Client: The target is an SH3 domain-containing protein from Micromonosporaceae: MRFSIARALRAGIAATLLTAGLGVATAQPAFAACGFSYVPSTNGDGSAIVKSGTWNLKDAYYADCANVGKVYGYDRVWLRCYVVNDYNNTWWYVRRDGTSLKGWISGDNIRIEEDISADYAYC

The starting minibinder is: QKEEEEKYRKLAKQFMKQISKYAIKKYPNISINDIFRIVDNALKKYAGEKADVMLLSALAEADKELAKQ

Backbone model:
């Protein structure tokens, strides 16, 4: 069975006015960004070093998802699990070392500290 | 259908781990992110097959694709 971001994006705009009792504003950019968020429960092994620069951690596994925090070049992140997204890119749910900050980062922006004994977990 | 989807998801996670461990060892010069991408594509190609066929076919497909890198 295929999970598609296009289906999530089509569903993400609907009915913001119907949530008036909760006070949800129609200007919320998270739905316009990638249309969903995802916090996986899977927590595997591994660590990586963030590549040089400043990188946003995202609330899901696409570049246009909302930012939840930042990591900086040479930070260590602890790998929790990965997916391969609809653009065929590997994305990791990570925790920034020394913090409780968790979020998604593209595999292109980290260098995995390879460990043959690590259980790299698919989400 | 829901039970069948869960069985496939469980098998796919198991096979991802098995094939990826093999591939990481055999292809130490290919990034782990690329290995996972290629193994995931191979498993998706044989989704719907019996478990032994899915594993062996995805392994062969992933190995062939990794060898081209």
């Amino acid at each position: 069975m295929r999970f598609s971001i296009a289906r999530a994006l089509r569903a993400g705009i609907a009915a913001t006015l119907l949530t008036a009792g909760l006070g949800v504003a129609t200007a919320q950019p998270a739905f316009a960004a990638c249309g969903f968020s995802y916090v996986p429960s899977t927590n595997g092994d591994g660590s990586a070093i963030v590549k040089s620069g400043t990188w946003n951690l995202k609330d899901a596994y696409y570049a246009d998802c909302a930012n939840v925090g930042k990591v900086y070049g040479y930070d260590r992140v602890w790998l929790r699990c990965y997916v391969v997204n609809d653009y065929n890119n590997t994305w990791w749910y990570v925790r920034r070392d020394g913090t409780s900050l968790k979020g998604w980062i593209s595999g292109d922006n980290i260098r995995i500290e390879e460990d043959i004994s690590a259980d790299y977990a698919y989400c | 259908q829901k039970e069948e989807e869960e069985k496939y998801r469980k098998l796919a996670k198991q096979f991802m781990k098995q094939i990826s461990k093999y591939a990481i060892k055999k292809y130490p010069n290919i990034s782990i992110n690329d290995i996972f991408r290629i193994v995931d594509n191979a498993l998706k190609k044989y989704a719907g097959e019996k478990a032994d066929v899915m594993l062996l076919s995805a392994l062969a497909e992933a190995d062939k694709e990794l060898a081209k890198q």

All structures and binding changes here are computed, not measured.

In the binder's first helix, Met16 rests against the target's Tyr82 and Tyr122. Should M16V be avoided?

Consultant: Yes, predicted binding drops. Valine keeps Tyr122 but loses Tyr82, probably because it is too short to span both rings.

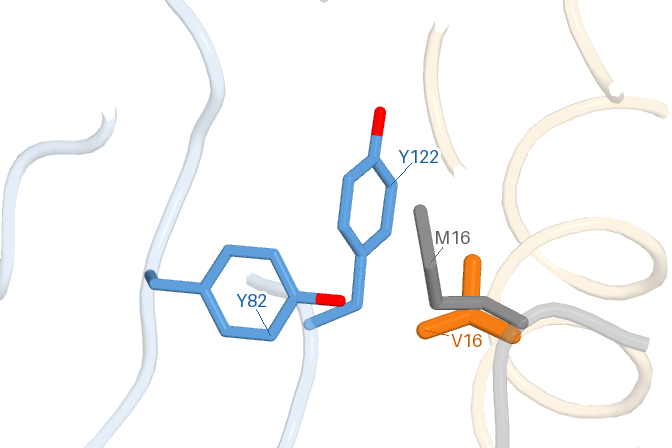
M16V beside Tyr82 and Tyr122, with the old side chain gray, the new one orange and target residues blue. Dashes in these pictures mark polar contacts in a single prediction; some don't hold up in repeat predictions, and the text doesn't count them.

Client: Phe36, in the second helix, sits against the target's Tyr82, Trp92 and Tyr120. How does binding shift, if at all, with F36Y?

Consultant: Sharply downward, by prediction, and no reliable pose emerges. The added hydroxyl may be hard to accommodate among those rings.

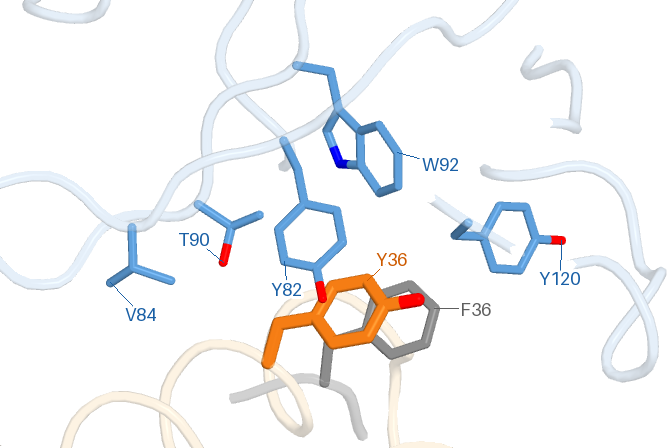
F36Y with the target's Tyr82, Trp92 and Tyr120.

Client: Glu5, in the first helix, touches the target's Met1. True or false: E5V would outperform the parent.

Consultant: False, they tie in the model. The binder shifts and valine meets the target's Leu9, suggesting that the Met1 contact matters little.

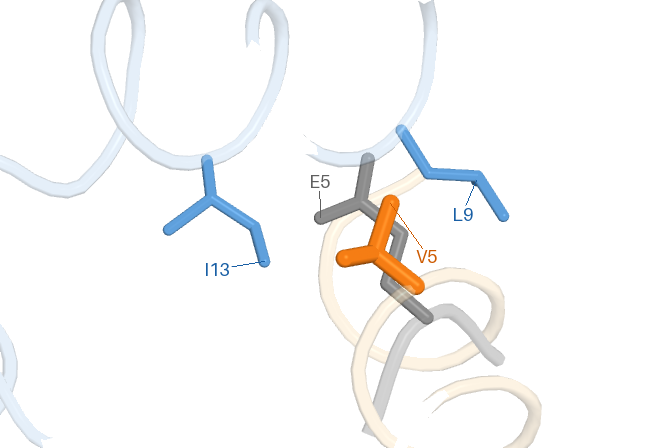
E5V near the target's Leu9 and Ile13, with the old binder overlaid on the new pose.

Client: The binder's Ile24 contacts the target's Tyr120, and its Arg37 contacts Asn88. Could I24F/R37D give a tighter hold?

Consultant: No, a much looser one is predicted, with no dependable pose. Either the added bulk or the reversed charge could be responsible.

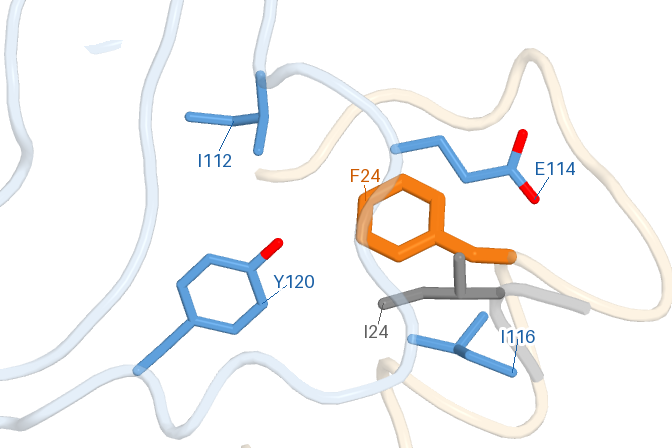
I24F with the target's Ile112, Glu114, Ile116 and Tyr120.

Client: M16I/R37W replaces the methionine against Tyr82 and Tyr122 and the arginine against Asn88. What happens to binding?

Consultant: It likely falls steeply, and the model cannot settle on a complex. Isoleucine may lack reach, like valine, but its effect cannot be separated from tryptophan's.

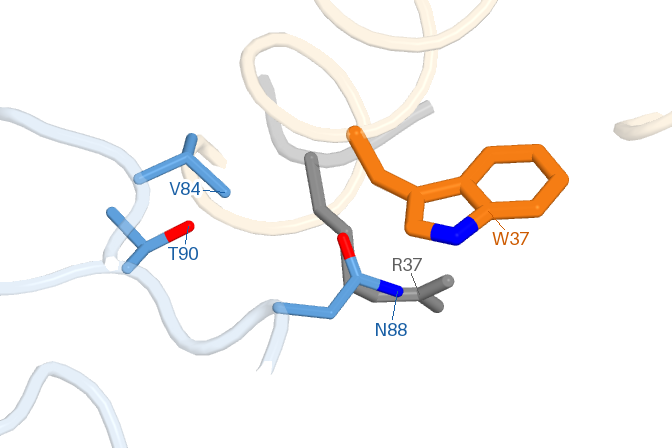
R37W, overlaid on the parent's pose, with the target's Val84, Asn88 and Thr90.

Client: The binder's Lys13 lies against the target's Tyr122, and its Asp40 against Val84. Should K13F/D40E be avoided?

Consultant: Yes, predicted binding drops heavily. The placement is too uncertain to show whether the rigid ring or the longer acid causes trouble.

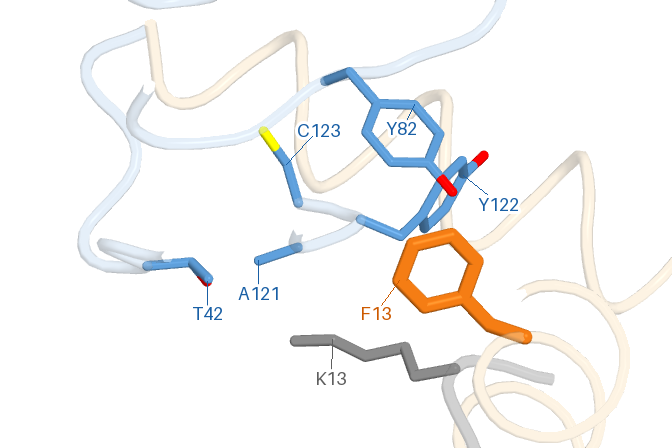
K13F, overlaid on the parent's pose, with the target's Thr42, Tyr82 and Tyr122.

Client: Back at Met16, against Tyr82 and Tyr122, can you tell me how M16F shifts binding?

Consultant: It hardly shifts in the prediction. The binder sits differently, with phenylalanine on the target's Tyr120, so new packing may offset what is lost. The parent stays.

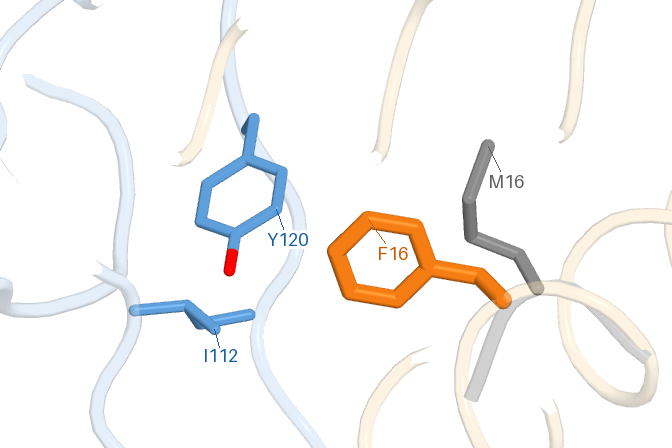
M16F near the target's Ile112 and Tyr120, with the old binder overlaid on the new pose.

Client: Asp52, in the third helix, has no consistent target contact. True or false: D52E would outperform the parent.

Consultant: True, it is predicted to, and it becomes the parent. The pose moves, but glutamate finds no steady partner either, so the contacts leave the gain unexplained.

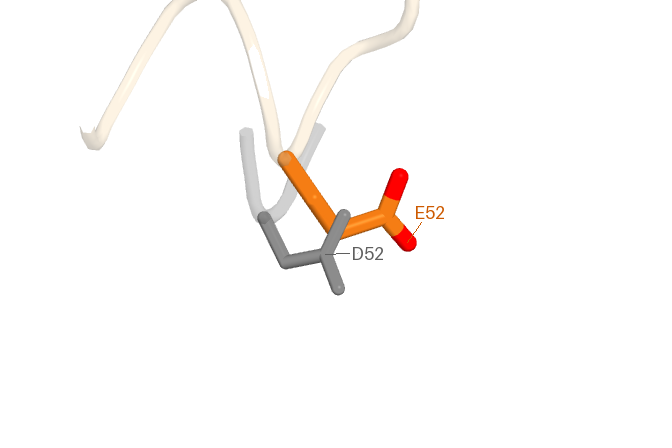
D52E, with no target residue close enough to draw.

Client: In the second helix, Ile32 touches the target's Ile112, Glu114 and Tyr120, while Phe36 meets Tyr82, Trp92 and Tyr120. Could I32V/F36H tighten the hold?

Consultant: No, the modelled hold is far looser, without a trustworthy pose. A smaller side chain and a more polar ring could each weaken the hydrophobic packing.

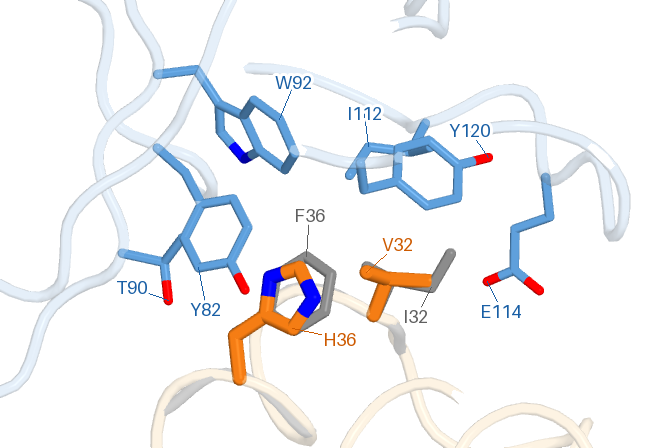
I32V/F36H, overlaid on the parent's pose, with the target's Tyr82, Trp92, Ile112 and Tyr120.

Client: What happens when F36L alone replaces that ring against Tyr82, Trp92 and Tyr120?

Consultant: Predicted binding goes far down. Leucine keeps Tyr82 and Trp92 but misses Tyr120. The binder shifts: its Tyr8 gains Tyr122 and its Met16 trades Tyr82 for Tyr120, while its Lys13 loses Tyr122 and a hydrogen bond to the target's Thr42. That disruption of the first helix's contacts may be the cost.

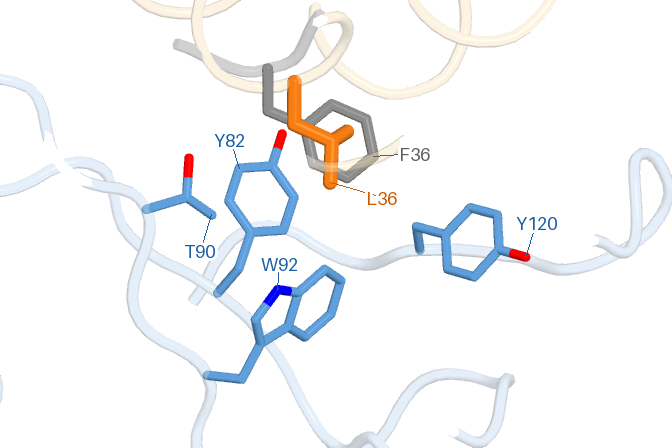
F36L with the target's Tyr82, Trp92 and Tyr120.

Client: Ala12, in the first helix, makes no lasting target contact. Should A12K be avoided?

Consultant: No, it greatly boosts predicted binding and is carried forward. Lysine lies along the target's Tyr122 and hydrogen-bonds to it, probably helped by a long chain with a polar tip. The pose also shifts, adding a backbone hydrogen bond from the binder's Ile32 to the target's Glu114.

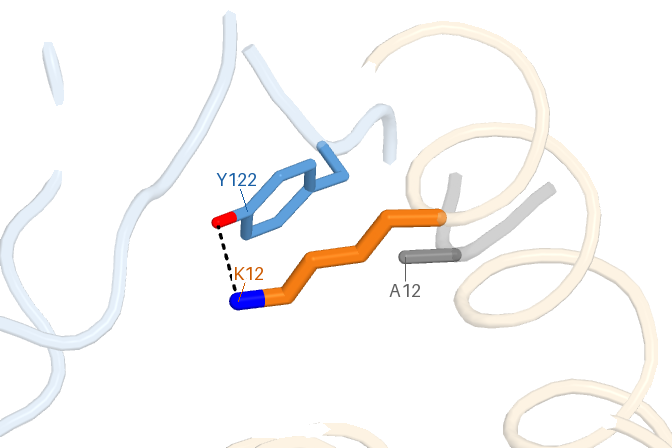
A12K with the target's Tyr122.

Client: Asn33, in the second helix, touches the target's Thr90 and Gly107. It hydrogen-bonds to Trp92, to Gly107's backbone and, through its own backbone, to Thr90. How does N33V shift binding?

Consultant: Steeply downward, in the model. Only packing against Thr90 survives. Valine lacks the amide, which appears to anchor this helix.

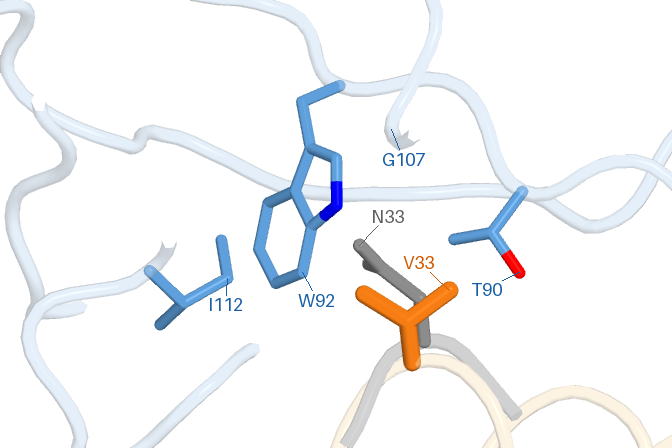
N33V with the target's Thr90, Trp92 and Gly107.

Client: Pro28, in a binder loop, grazes the target's Glu114, and Asp40 rests on Val84. True or false: P28R/D40I would outperform the parent.

Consultant: False, it is predicted to fall far short, with no convincing pose. Proline may shape the loop, or aspartate may suit its spot, but the pair cannot tell us which.

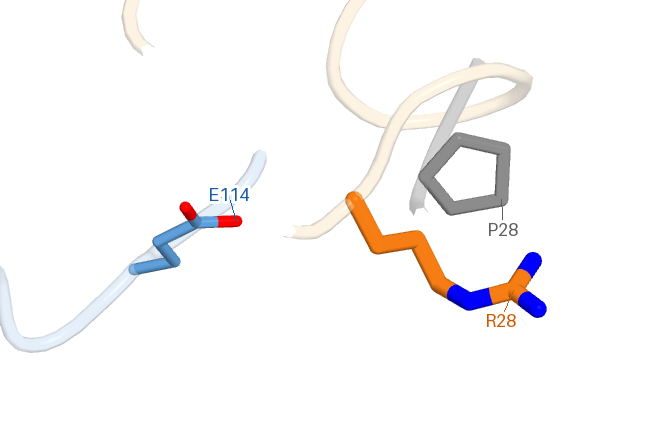
P28R, overlaid on the parent's pose, with the target's Glu114.

Client: The binder's Asp34 has no steady target partner, and Phe36 contacts Tyr82, Trp92 and Tyr120. Could D34N/F36L give a tighter hold?

Consultant: Yes, the predicted hold is tighter, making this the parent. Asn34 stays out of steady contact, and Leu36 again meets Tyr82 and Trp92. The binder's Lys17 gains packing on the target's Asp119, while its Lys25 loses Ile116 and its Ile32 loses Glu114.

Leucine's earlier loss came without Lys12 or Asn34, so its effect seems to depend on context. Lys12 might steady the first helix, or removing Asp34's charge might help, but D34N is never tried alone.

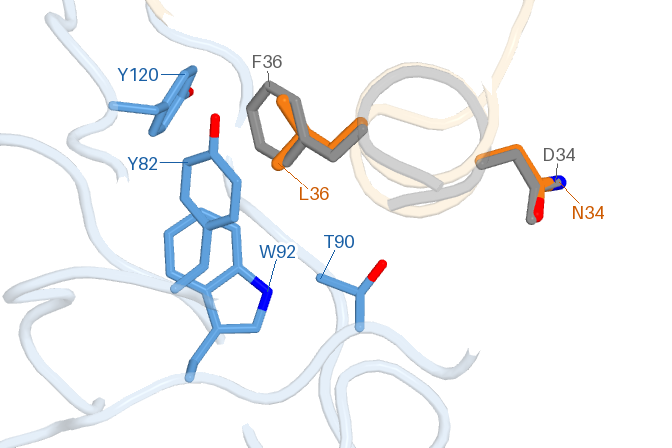
D34N/F36L with the target's Tyr82, Thr90 and Trp92.

Client: Asn41, in the second helix, hydrogen-bonds to the target's Asn88. What happens with N41H?

Consultant: Binding likely stays put. Histidine makes no regular contact, so that bond seems dispensable. The parent is unchanged.

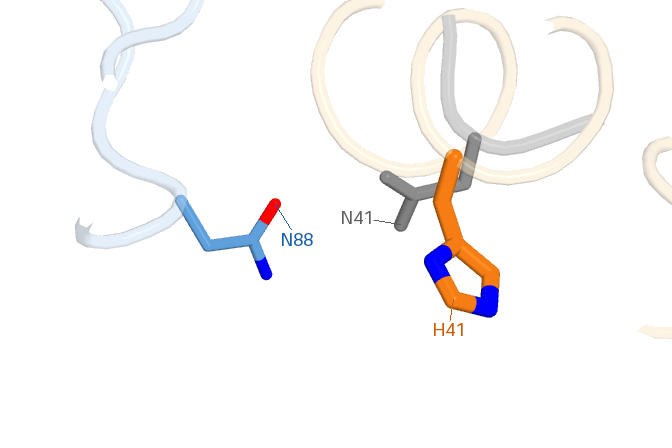
N41H with the target's Asn88.

Client: Further along that helix, Lys44 just brushes the target's Val84 and Asn85. Should K44R be avoided?

Consultant: Not necessarily; it is predicted to be neutral and is not kept. Arginine hydrogen-bonds to Val84's backbone, perhaps gaining little because water competes at the interface's edge.

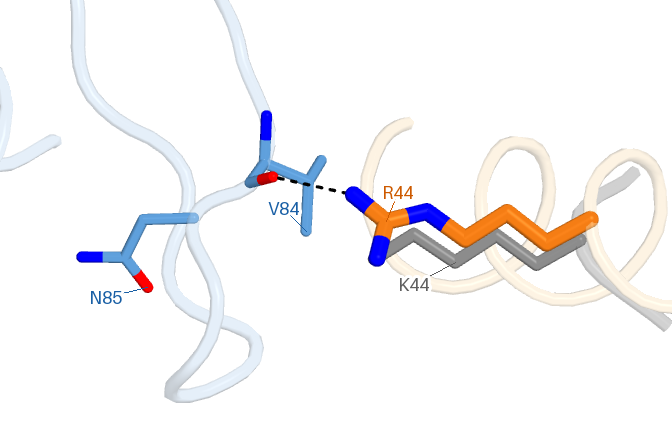
K44R with the target's Val84 and Asn85.

Client: The binder's Ile32 now rests on Ile112 and Tyr120. Which way, if any, does I32W shift binding?

Consultant: Strongly downward, by prediction. Tryptophan keeps both partners, adds the target's Glu114 and Asp115, and hydrogen-bonds to Glu114. However, the binder's Ile24 loses Tyr120 and its Lys17 loses packing on Asp119, suggesting that the bulk pushes the first helix away.

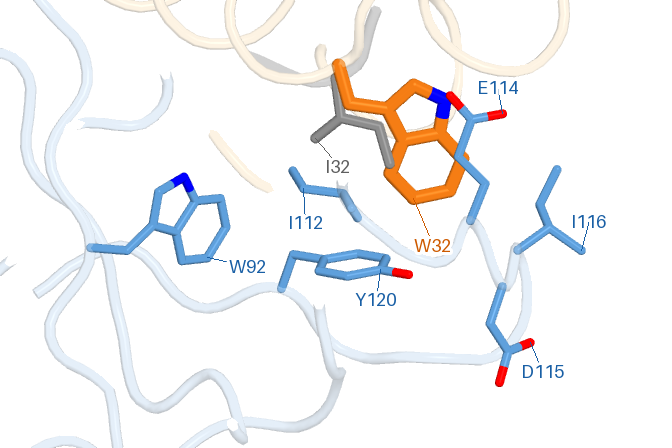
I32W with the target's Ile112, Glu114, Asp115 and Tyr120.

Client: The binder's Glu52 still has no steady target contact. True or false: the reversal E52D would outperform the parent.

Consultant: False, the predictions tie, and glutamate stays. Aspartate also lacks a partner, though the binder's Lys21 gains a salt bridge to the target's Asp119. Glutamate's earlier advantage does not show in this background.

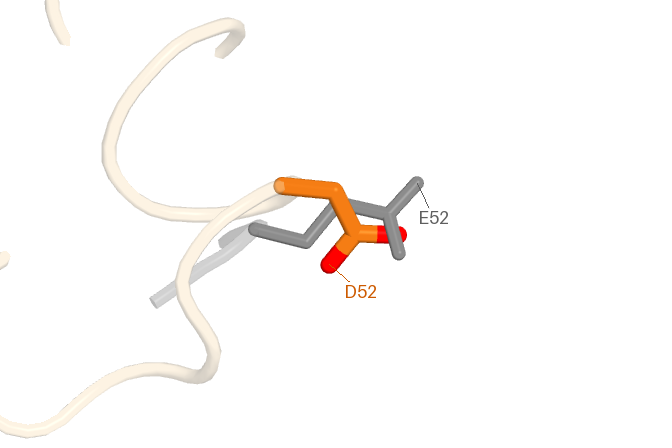
E52D, with no target residue near enough to show.

Client: Which design is best overall?

Consultant: It is A12K/D34N/F36L/D52E, predicted to bind far better than the start, with a confidently modelled interface: QKEEEEKYRKLKKQFMKQISKYAIKKYPNISINNILRIVDNALKKYAGEKAEVMLLSALAEADKELAKQ

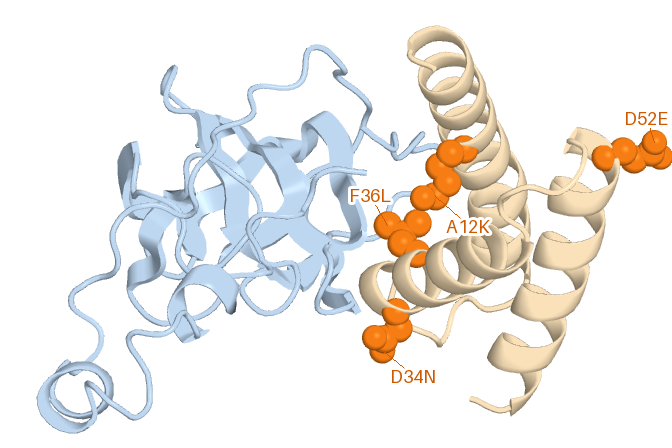
The final complex, with the target pale blue, the binder pale orange and side chains that differ from the start as orange spheres.

Client: What does this target want from a binder?

Consultant: The predictions favor hydrophobic packing on its Tyr82, Trp92, Tyr120 and Tyr122, bordered by polar anchors. In the binder's first helix, that means lysine at 12 on Tyr122 and a long or large hydrophobic residue such as methionine at 16. The best design also keeps Lys13 on Thr42 and Tyr122, Lys17 paired with Asp119, and Ile24 on Tyr120.

In the second helix, they favor medium-sized isoleucine at 32, asparagine's hydrogen-bonding amide at 33, and a nonpolar residue at 36: phenylalanine, or leucine in the design carrying Lys12 and Asn34. Arg37 on Asn88 and Asp40 on Val84 are sensible to keep, though their replacements lose only in pairs. Positions 5, 41 and 44 tolerate the changes tried.

They argue against valine at 16 or 33, tryptophan at 32 and tyrosine at 36, and against adding contacts in one place at the expense of the first helix's fit.